# Fitting a nanobody to a Moraxella DUF4258 protein

The starting design was a 125-residue nanobody (VHH) that sat with all three of its CDR loops against a DUF4258 domain-containing protein from Moraxella.

Target sequence, possibly a single domain of the protein: MHKTTHLHKRMNDRGIDNSMILFTLDFGDIEGDKYVINHKAAQRQVKTLKKEVRKFEQLHKKFKNFNVVNLVNKKLEGLQKDYSVAKRICDKKGVVVVCIGDAIITTYNKSSYLSY

Starting nanobody: QVQLVESGGGLVQAGGSLRLSCAASGRTSRIAAMGWFRQAPGKEREFVAAIYRITGRTYYADSVKGRFTISRDNAKNTVYLQMNSLKPEDTAVYYCAAQRAGGGYFHDPDDDYYWGQGTQVTVSS

The predicted pose of the binder on its target:
Amino acid sequence: MHKTTHLHKRMNDRGIDNSMILFTLDFGDIEGDKYVINHKAAQRQVKTLKKEVRKFEQLHKKFKNFNVVNLVNKKLEGLQKDYSVAKRICDKKGVVVVCIGDAIITTYNKSSYLSY
Amino acid sequence: QVQLVESGGGLVQAGGSLRLSCAASGRTSRIAAMGWFRQAPGKEREFVAAIYRITGRTYYADSVKGRFTISRDNAKNTVYLQMNSLKPEDTAVYYCAAQRAGGGYFHDPDDDYYWGQGTQVTVSS
Repeated sequence: MHKTTHLHKRMNDRGIDNSMILFTLDFGDIEGDKYVINHKAAQRQVKTLKKEVRKFEQLHKKFKNFNVVNLVNKKLEGLQKDYSVAKRICDKKGVVVVCIGDAIITTYNKSSYLSY
Repeated sequence: QVQLVESGGGLVQAGGSLRLSCAASGRTSRIAAMGWFRQAPGKEREFVAAIYRITGRTYYADSVKGRFTISRDNAKNTVYLQMNSLKPEDTAVYYCAAQRAGGGYFHDPDDDYYWGQGTQVTVSS
């Protein structure tokens, strides 16, 4: 309970939502007890996801009148969600998620850690 | 220094099931995702399924969605591929792959993975 309350406060204070945390846990580099997407890594994720979104947008146009378009649409929706998350991480100049064991203890963005 | 050992391949009739396992050993602490690719004779290696270690988020190739299920046992550094409703088209060598932290999506066979040696799956009619 209190751990959850502290994490939610830090998320709100830093503008870090749950999807940004999950993205960082999956795609971040590991630095000790931290999962890190720095600004440069965030820019790479944005660039890669933008290319994938464009690819599936072209496939949607090509197969607009065929049964397979439903599969393309589902894939495109997932990519668009991840692209949106990557852009938000990039806007924050990166995100760090700190874990001890199975618990998420805190989060912060790279640009704000020096303000302490 | 990650080693991957696959098991569970074999011969099965169409409509049957198989369960593949892949155990990771060595310096596994930096593995973010594990999954499966497959390669049929004369074809390129293609993505099958992947699971992310921390979130359990899963991805499937469209050709196997609904028939195959990937799962994990993090305590054993092991992933499983339950393959149901098998078709002759599923015949291939199945390769376990592991991706280090900091990578992208687990789907491009040309990305930098650790690879197992493969296990043959043959589906007869």

All structures and binding effects described here were computed, and none was measured experimentally. Residues are numbered sequentially along each chain, not by an antibody scheme.

In CDR1, binder Arg30 formed a salt bridge with target Asp29 and a hydrogen bond to the backbone of target Ile30. In CDR2, Tyr52 lay against target Asp26 and Phe27, and Ile54 against target Leu25 and Tyr35. Binder Thr55 touched target Leu22 and Leu25 and hydrogen-bonded to Asp26, while binder Arg57 paired with target Asp26 and Asp82.

In CDR3, Ala101 rested on target Asp29 and Ile30. The backbones of binder Gly102 and Gly103 hydrogen-bonded to target Gly28 and Gln45, respectively. Binder Tyr105 nestled against target Phe27, Leu49 and Asp82, with a hydrogen bond to that aspartate.

## The loops around target Asp26 and Asp29

Each variant was compared with the best design up to that point, called the parent sequence. The first combined Tyr52→Lys with Arg57→Ala, and its predicted binding was much weaker. No reliable placement on the target emerged, so only the old contacts offered an explanation. Alanine could not reproduce the salt bridges to target Asp26 and Asp82, and lysine had no ring to lay against target Phe27. Either loss may have mattered.

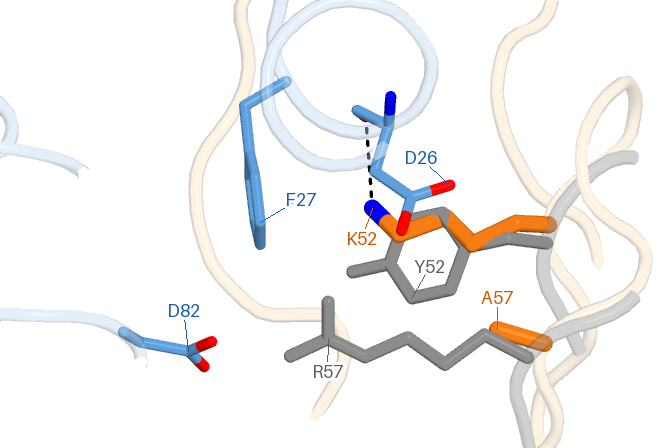
Binder Tyr52→Lys and Arg57→Ala near target Asp26, Phe27 and Asp82, with old side chains in gray, new ones in orange and target residues in blue. Each close-up shows one of several predicted models, with close polar atoms joined by dashes; the discussion ignores those that don't recur across predictions.

Arg30→Asp together with Asp110→Asn was expected to reduce affinity. Binder Asp110 had made no lasting contact, whereas Arg30 had paired with target Asp29. Putting an acid opposite another acid was the likelier cause, although the new arrangement was uncertain.

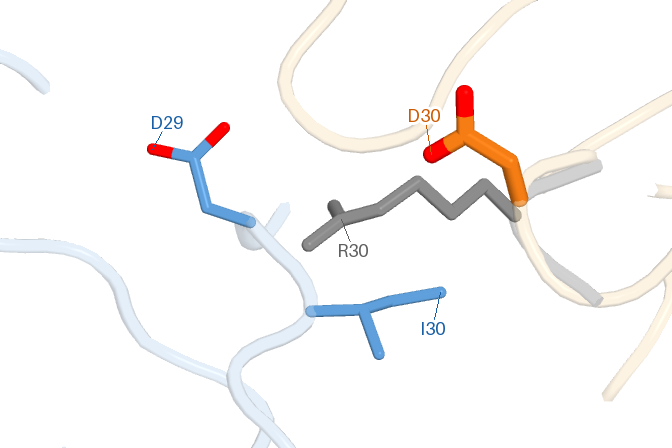
Binder Arg30→Asp beside target Asp29 and Ile30.

With Tyr52→Thr and Tyr105→Phe, the modelled interaction became far weaker. The complex could not be placed with confidence, but each mutation removed a plausible asset. Threonine offered less surface to target Asp26 and Phe27, and phenylalanine lacked the hydroxyl that had bonded to target Asp82.

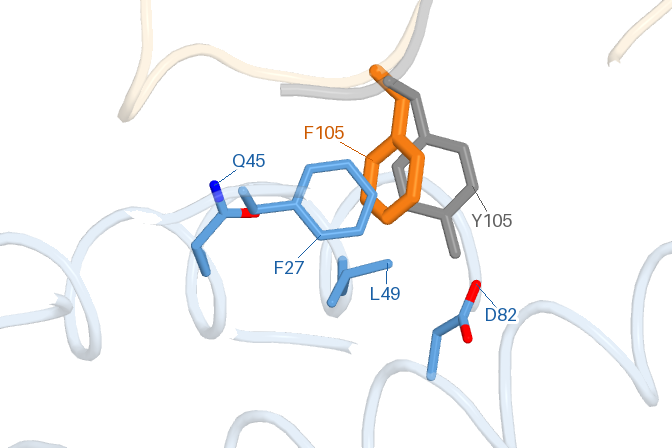
Binder Tyr105→Phe among target Phe27, Gln45, Leu49 and Asp82.

The pairing of Tyr52→Arg and Ala101→Arg was computed to be unfavorable. The original residues had touched target Asp26 and Asp29, respectively, so positive charges might have seemed a good match. Yet no dependable binding geometry resulted. These sites may have needed a close fit more than charge, and a long, flexible arginine is hard to seat where a flat ring or a methyl group belongs.

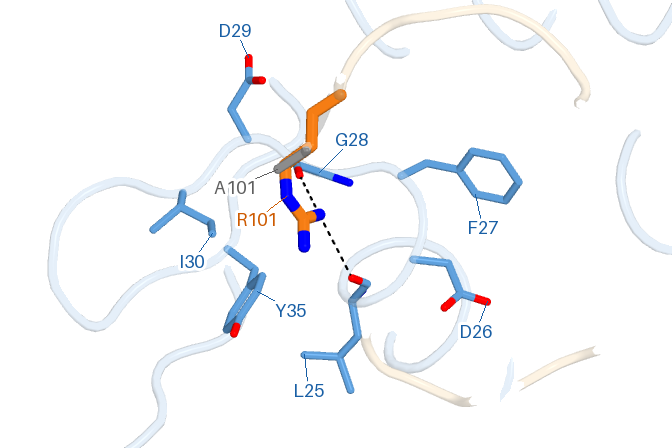
Binder Ala101→Arg with the target stretch from Leu25 to Ile30 and target Tyr35.

A variant carrying Ile54→Leu and Ala101→Pro was expected to enhance affinity. The partners at both positions stayed the same: Leu54 met target Leu25 and Tyr35, and Pro101 met target Asp29 and Ile30. Binder Arg57 also came to rest against target Phe27. Leucine may have fitted its hydrophobic patch better, and proline may have steadied CDR3 by restricting its backbone, but their contributions could not be separated. Both mutations entered the parent sequence.

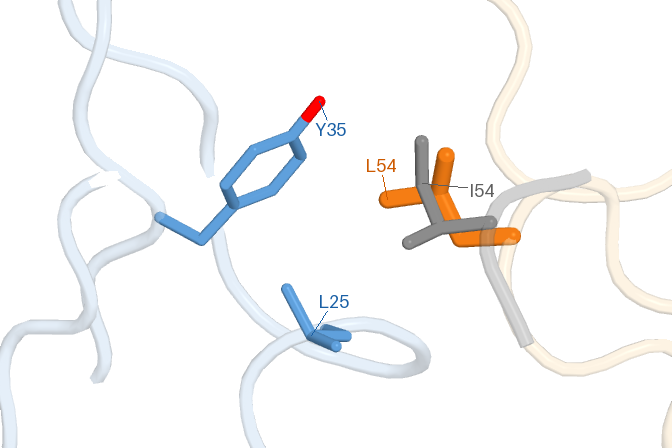
Binder Ile54→Leu against target Leu25 and Tyr35.

## CDR1 and the margins of the interface

On this new background, Arg30→Asp with His107→Phe gave weaker predicted binding. Binder Asp30 kept neither the salt bridge to target Asp29 nor the hydrogen bond to target Ile30, and position 107 made no consistent contact before or after. Binder Arg57 also lost its packing against target Phe27, as did Pro101 against target Asp29. The charge reversal plausibly loosened the surrounding fit.

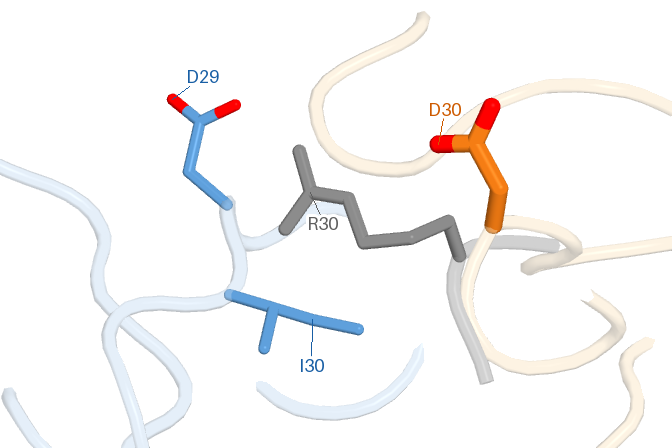
The Arg30→Asp mutation in CDR1, with target Asp29 and Ile30.

Ser29→Phe plus Thr58→Glu was computed to be strongly unfavorable. Binder residue 29 only grazed target Ile30 in either form, and residue 58 had no stable partner. Elsewhere, Arg30 lost its hydrogen bond to target Ile30, and Arg57 its contact with target Phe27. Added negative charge beside binder Arg57 may have suited the acidic surface poorly, though direct contacts did not explain so large an effect.

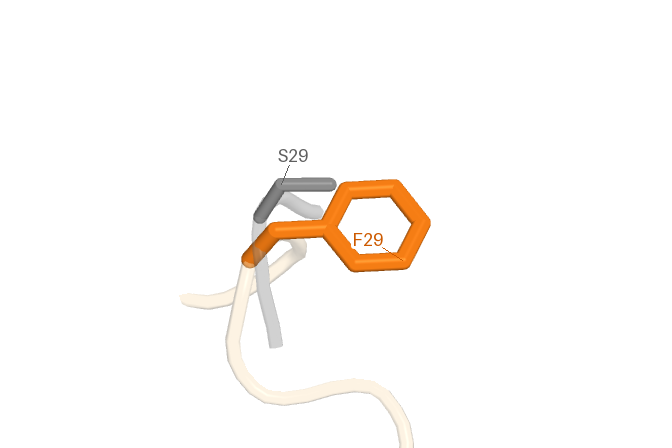
Binder Ser29→Phe, with no target residue near enough to be drawn.

When Arg30→Asp was combined with Thr58→Glu, predicted binding weakened sharply. The model gave no trustworthy orientation for the nanobody. The pair removed a positive charge and added two negative ones, which probably worked against a site lined by target Asp26, Asp29 and Asp82.

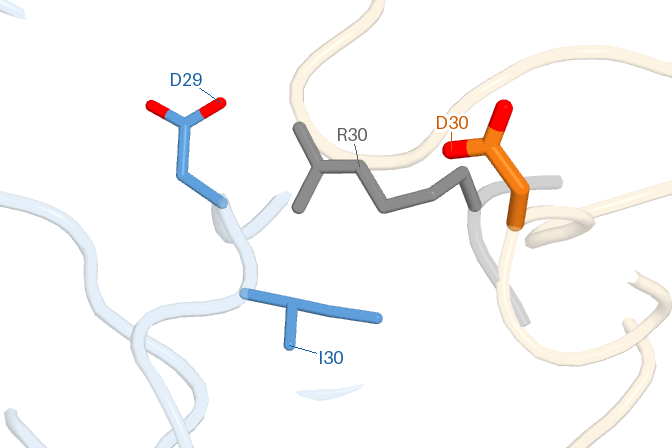
Target Asp29 and Ile30 shown with the binder's Arg30→Asp mutation.

The variant with Ser29→Phe and Arg30→Asp was expected to reduce affinity greatly. Its position on the target was unresolved. A larger hydrophobic residue at the edge of the interface apparently could not make up for reversing the charge opposite target Asp29.

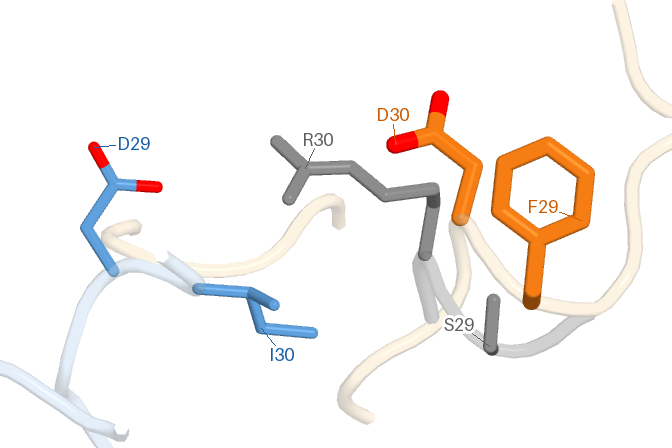
Binder Ser29→Phe and Arg30→Asp next to target Asp29 and Ile30.

Arg30→Ser and Ile31→Val together made the modelled interaction much weaker. Again there was no convincing complex to inspect. Binder Ile31 had lacked a regular target contact, and serine introduced no negative charge, so simply losing the arginine's bonds may have been costly. An effect of valine on loop shape could not be excluded.

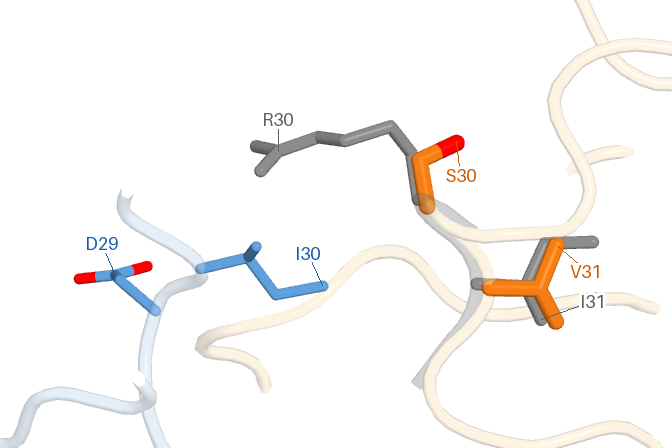
Binder Arg30→Ser and Ile31→Val with target Asp29 and Ile30.

## CDR2 and CDR3 along the target helices

For Leu54→Thr with Gly103→Leu, predicted binding was far weaker. The new contacts could not be established. Threonine is smaller and more polar than leucine, and probably covered target Leu25 and Tyr35 less well. A leucine at binder position 103 may also have disturbed the backbone that had bonded to target Gln45.

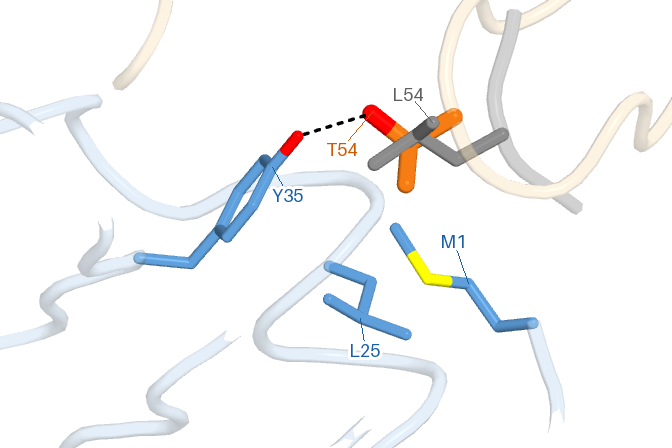
Binder Leu54→Thr near target Met1, Leu25 and Tyr35.

Introducing Leu54→Trp and Tyr105→Phe was computed to be highly unfavorable. The nanobody shifted, with Trp54 leaving target Tyr35 and spreading over Met1, Leu22, Leu25 and Asp26. Binder Phe105 touched target Thr48, giving up the tyrosine's contacts with target Phe27, Leu49 and Leu79 and its hydrogen bond to Asp82. New backbone hydrogen bonds reached target Asp26, but that residue's salt bridge with binder Arg57 disappeared. The fresh contacts apparently did not repay those lost in the move.

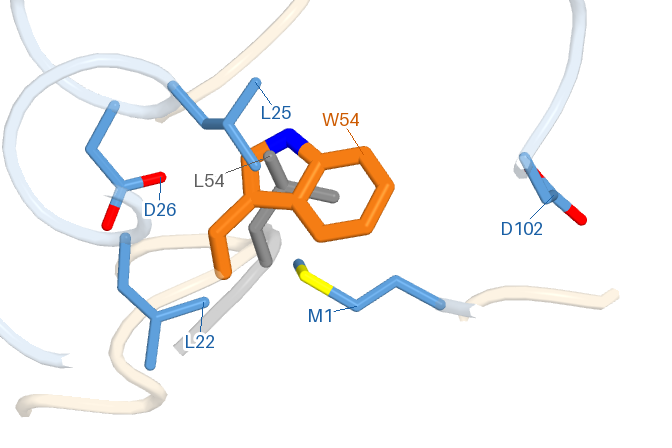
Binder Leu54→Trp, with the old binder overlaid on the new pose, near target Met1, Leu22, Leu25, Asp26 and Asp102.

With Gln99→Lys and His107→Phe, the modelled interaction became much stronger. Neither position held a persistent target contact before or after, and the changes appeared at other residues. Binder Phe106 gained packing against target Thr48 and Glu52, and Tyr105 exchanged target Leu79 for Phe23. Binder Arg30 lost its hydrogen bond to target Ile30 but kept its salt bridge.

The mutations may have reshaped CDR3 so that its aromatic residues met the helices better, and lysine may have added a general attraction to the acidic site. Phe107 had previously appeared only alongside Asp30, so neither mutation was isolated. Both were carried into the parent sequence, joining Leu54 and Pro101.

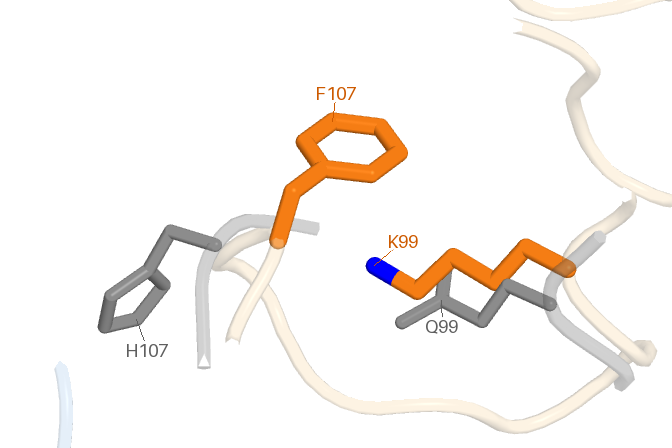
Binder Gln99→Lys and His107→Phe, with no target residue close enough to be drawn.

Leu54→Ile paired with Gly102→Ile was expected to reduce affinity substantially. No well-defined complex was obtained. Isoleucine at 54 had met target Leu25 and Tyr35 in the starting design, which made position 102 the stronger suspect. Binder Gly102 had bonded backbone to backbone with target Gly28, a close approach that a branched side chain could obstruct.

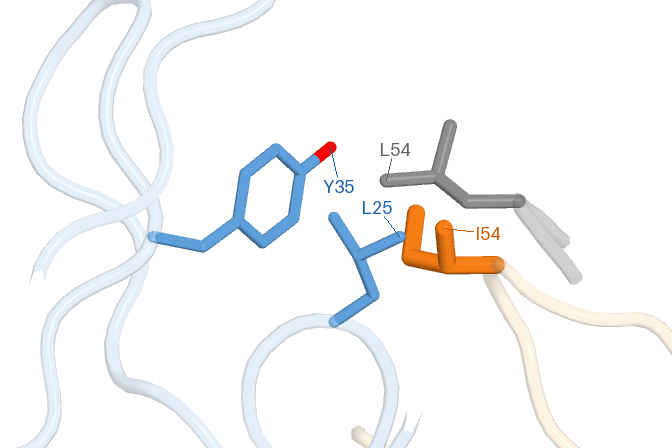
Binder Leu54→Ile beside target Leu25 and Tyr35.

Predicted binding was much weaker for Lys99→Gln with Tyr105→Gly. The pose was uncertain, but glycine removed the whole side chain that had lain among target Phe23, Phe27 and Leu49 and bonded to Asp82. That probably accounted for much of the loss, although reverting position 99 may have contributed.

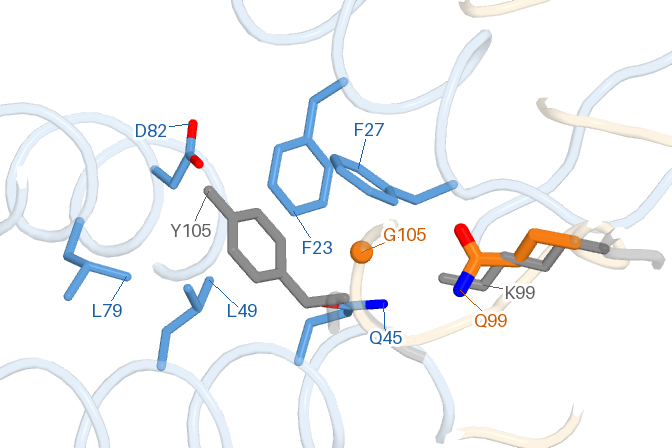
Binder Tyr105→Gly and Lys99→Gln with target Phe23, Phe27, Gln45, Leu49, Leu79 and Asp82.

Ser29→Lys and Tyr52→Phe left predicted binding essentially unchanged. Binder Lys29 brushed target Ile30 as serine had, and Phe52 kept the contacts with target Asp26 and Phe27, though Pro101 lost its packing against target Asp29. Set beside the variants with lysine, threonine or arginine at 52, this suggested that the ring mattered more there than the hydroxyl. The parent sequence was retained.

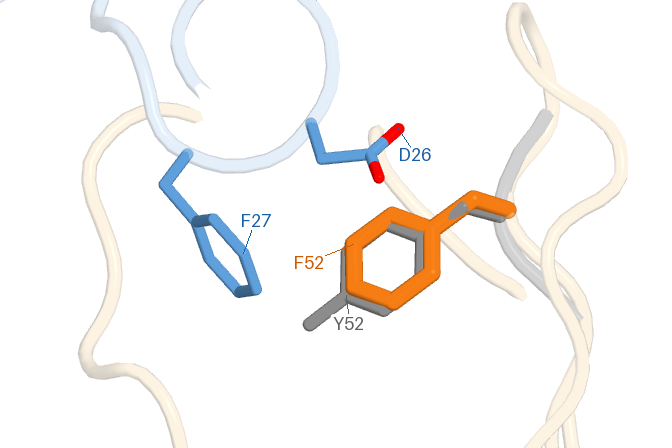
Binder Tyr52→Phe against target Asp26 and Phe27.

The combination of Gly103→Met and Gly104→Val was computed to be very unfavorable. Binder Met103 preserved the backbone hydrogen bond to target Gln45, and Val104 pressed against target Thr48, whereas glycine had only skimmed Phe27 and Gln45. However, a salt bridge between binder framework residue Asp62 and target Lys75 was lost. Glycine permits backbone angles that other residues resist, so the replacements may have strained the loop and altered how the nanobody sat.

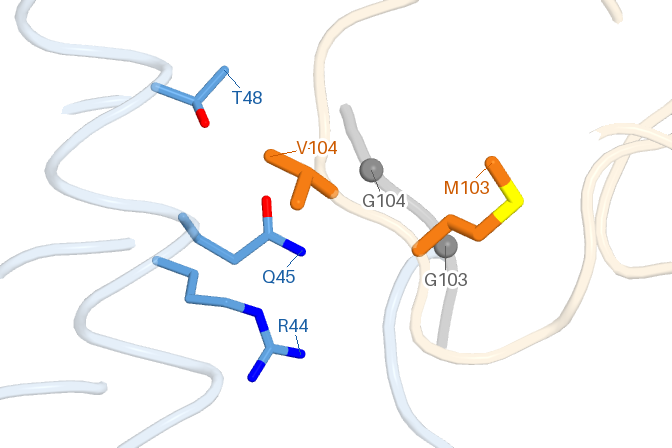
Binder Gly103→Met and Gly104→Val near target Arg44, Gln45 and Thr48.

After Arg30→Leu and Thr55→Leu, the modelled interaction was far weaker. The nanobody had no clear placement. Leucine side chains could supply neither the salt bridge to target Asp29 nor the hydrogen bond to target Asp26, and probably made poor neighbors for those charged groups.

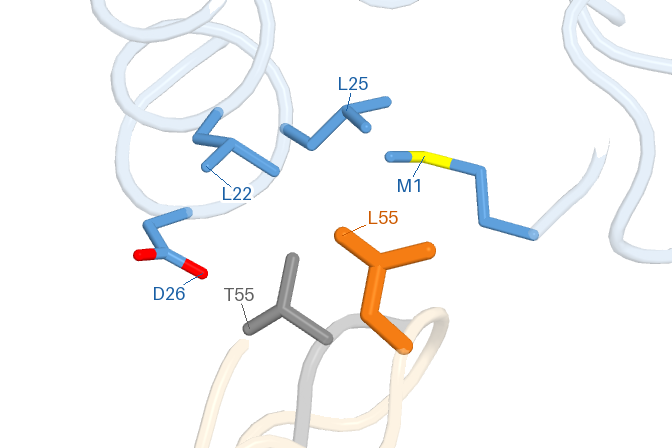
Binder Thr55→Leu among target Met1, Leu22, Leu25 and Asp26.

## The interface as a whole

The best design carried Ile54→Leu, Gln99→Lys, Ala101→Pro and His107→Phe. Its predicted binding was much stronger than that of the starting nanobody, and its interface was modelled with confidence.

Final nanobody: QVQLVESGGGLVQAGGSLRLSCAASGRTSRIAAMGWFRQAPGKEREFVAAIYRLTGRTYYADSVKGRFTISRDNAKNTVYLQMNSLKPEDTAVYYCAAKRPGGGYFFDPDDDYYWGQGTQVTVSS

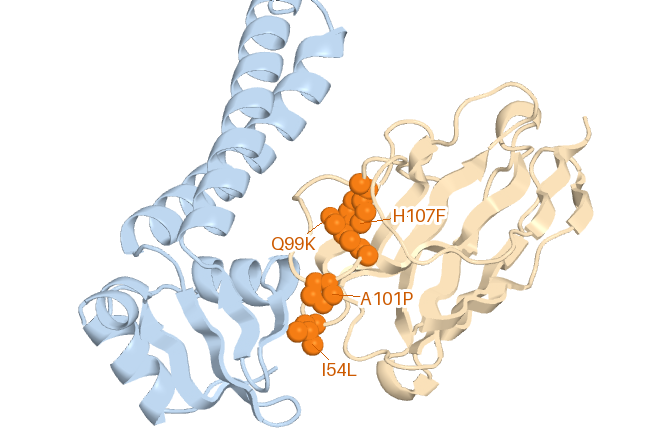
The whole final complex, with the target in pale blue, the binder in pale orange and side chains that differ from the start as orange spheres.

Because the mutations came in pairs, preferences at single positions remained inferences. The predictions favored a binder that answered the target's charges: Arg30 for target Asp29, Arg57 for target Asp26 and Asp82, a small hydrogen-bonding Thr55 for target Asp26, and Asp62 for target Lys75. For packing, they favored an aromatic ring at binder position 52, a medium-sized hydrophobic residue at 54, and Tyr105 and Phe106 against the helices, with the tyrosine's hydroxyl available to target Asp82. Elsewhere in CDR3, they favored a compact Pro101, glycines from 102 to 104, and the indirectly acting pair Lys99 and Phe107.

The same predictions argued against replacing Arg30 or Arg57, adding acids near this acidic site, putting a polar or very large residue at 54, trimming Tyr105, or crowding the glycine stretch with side chains.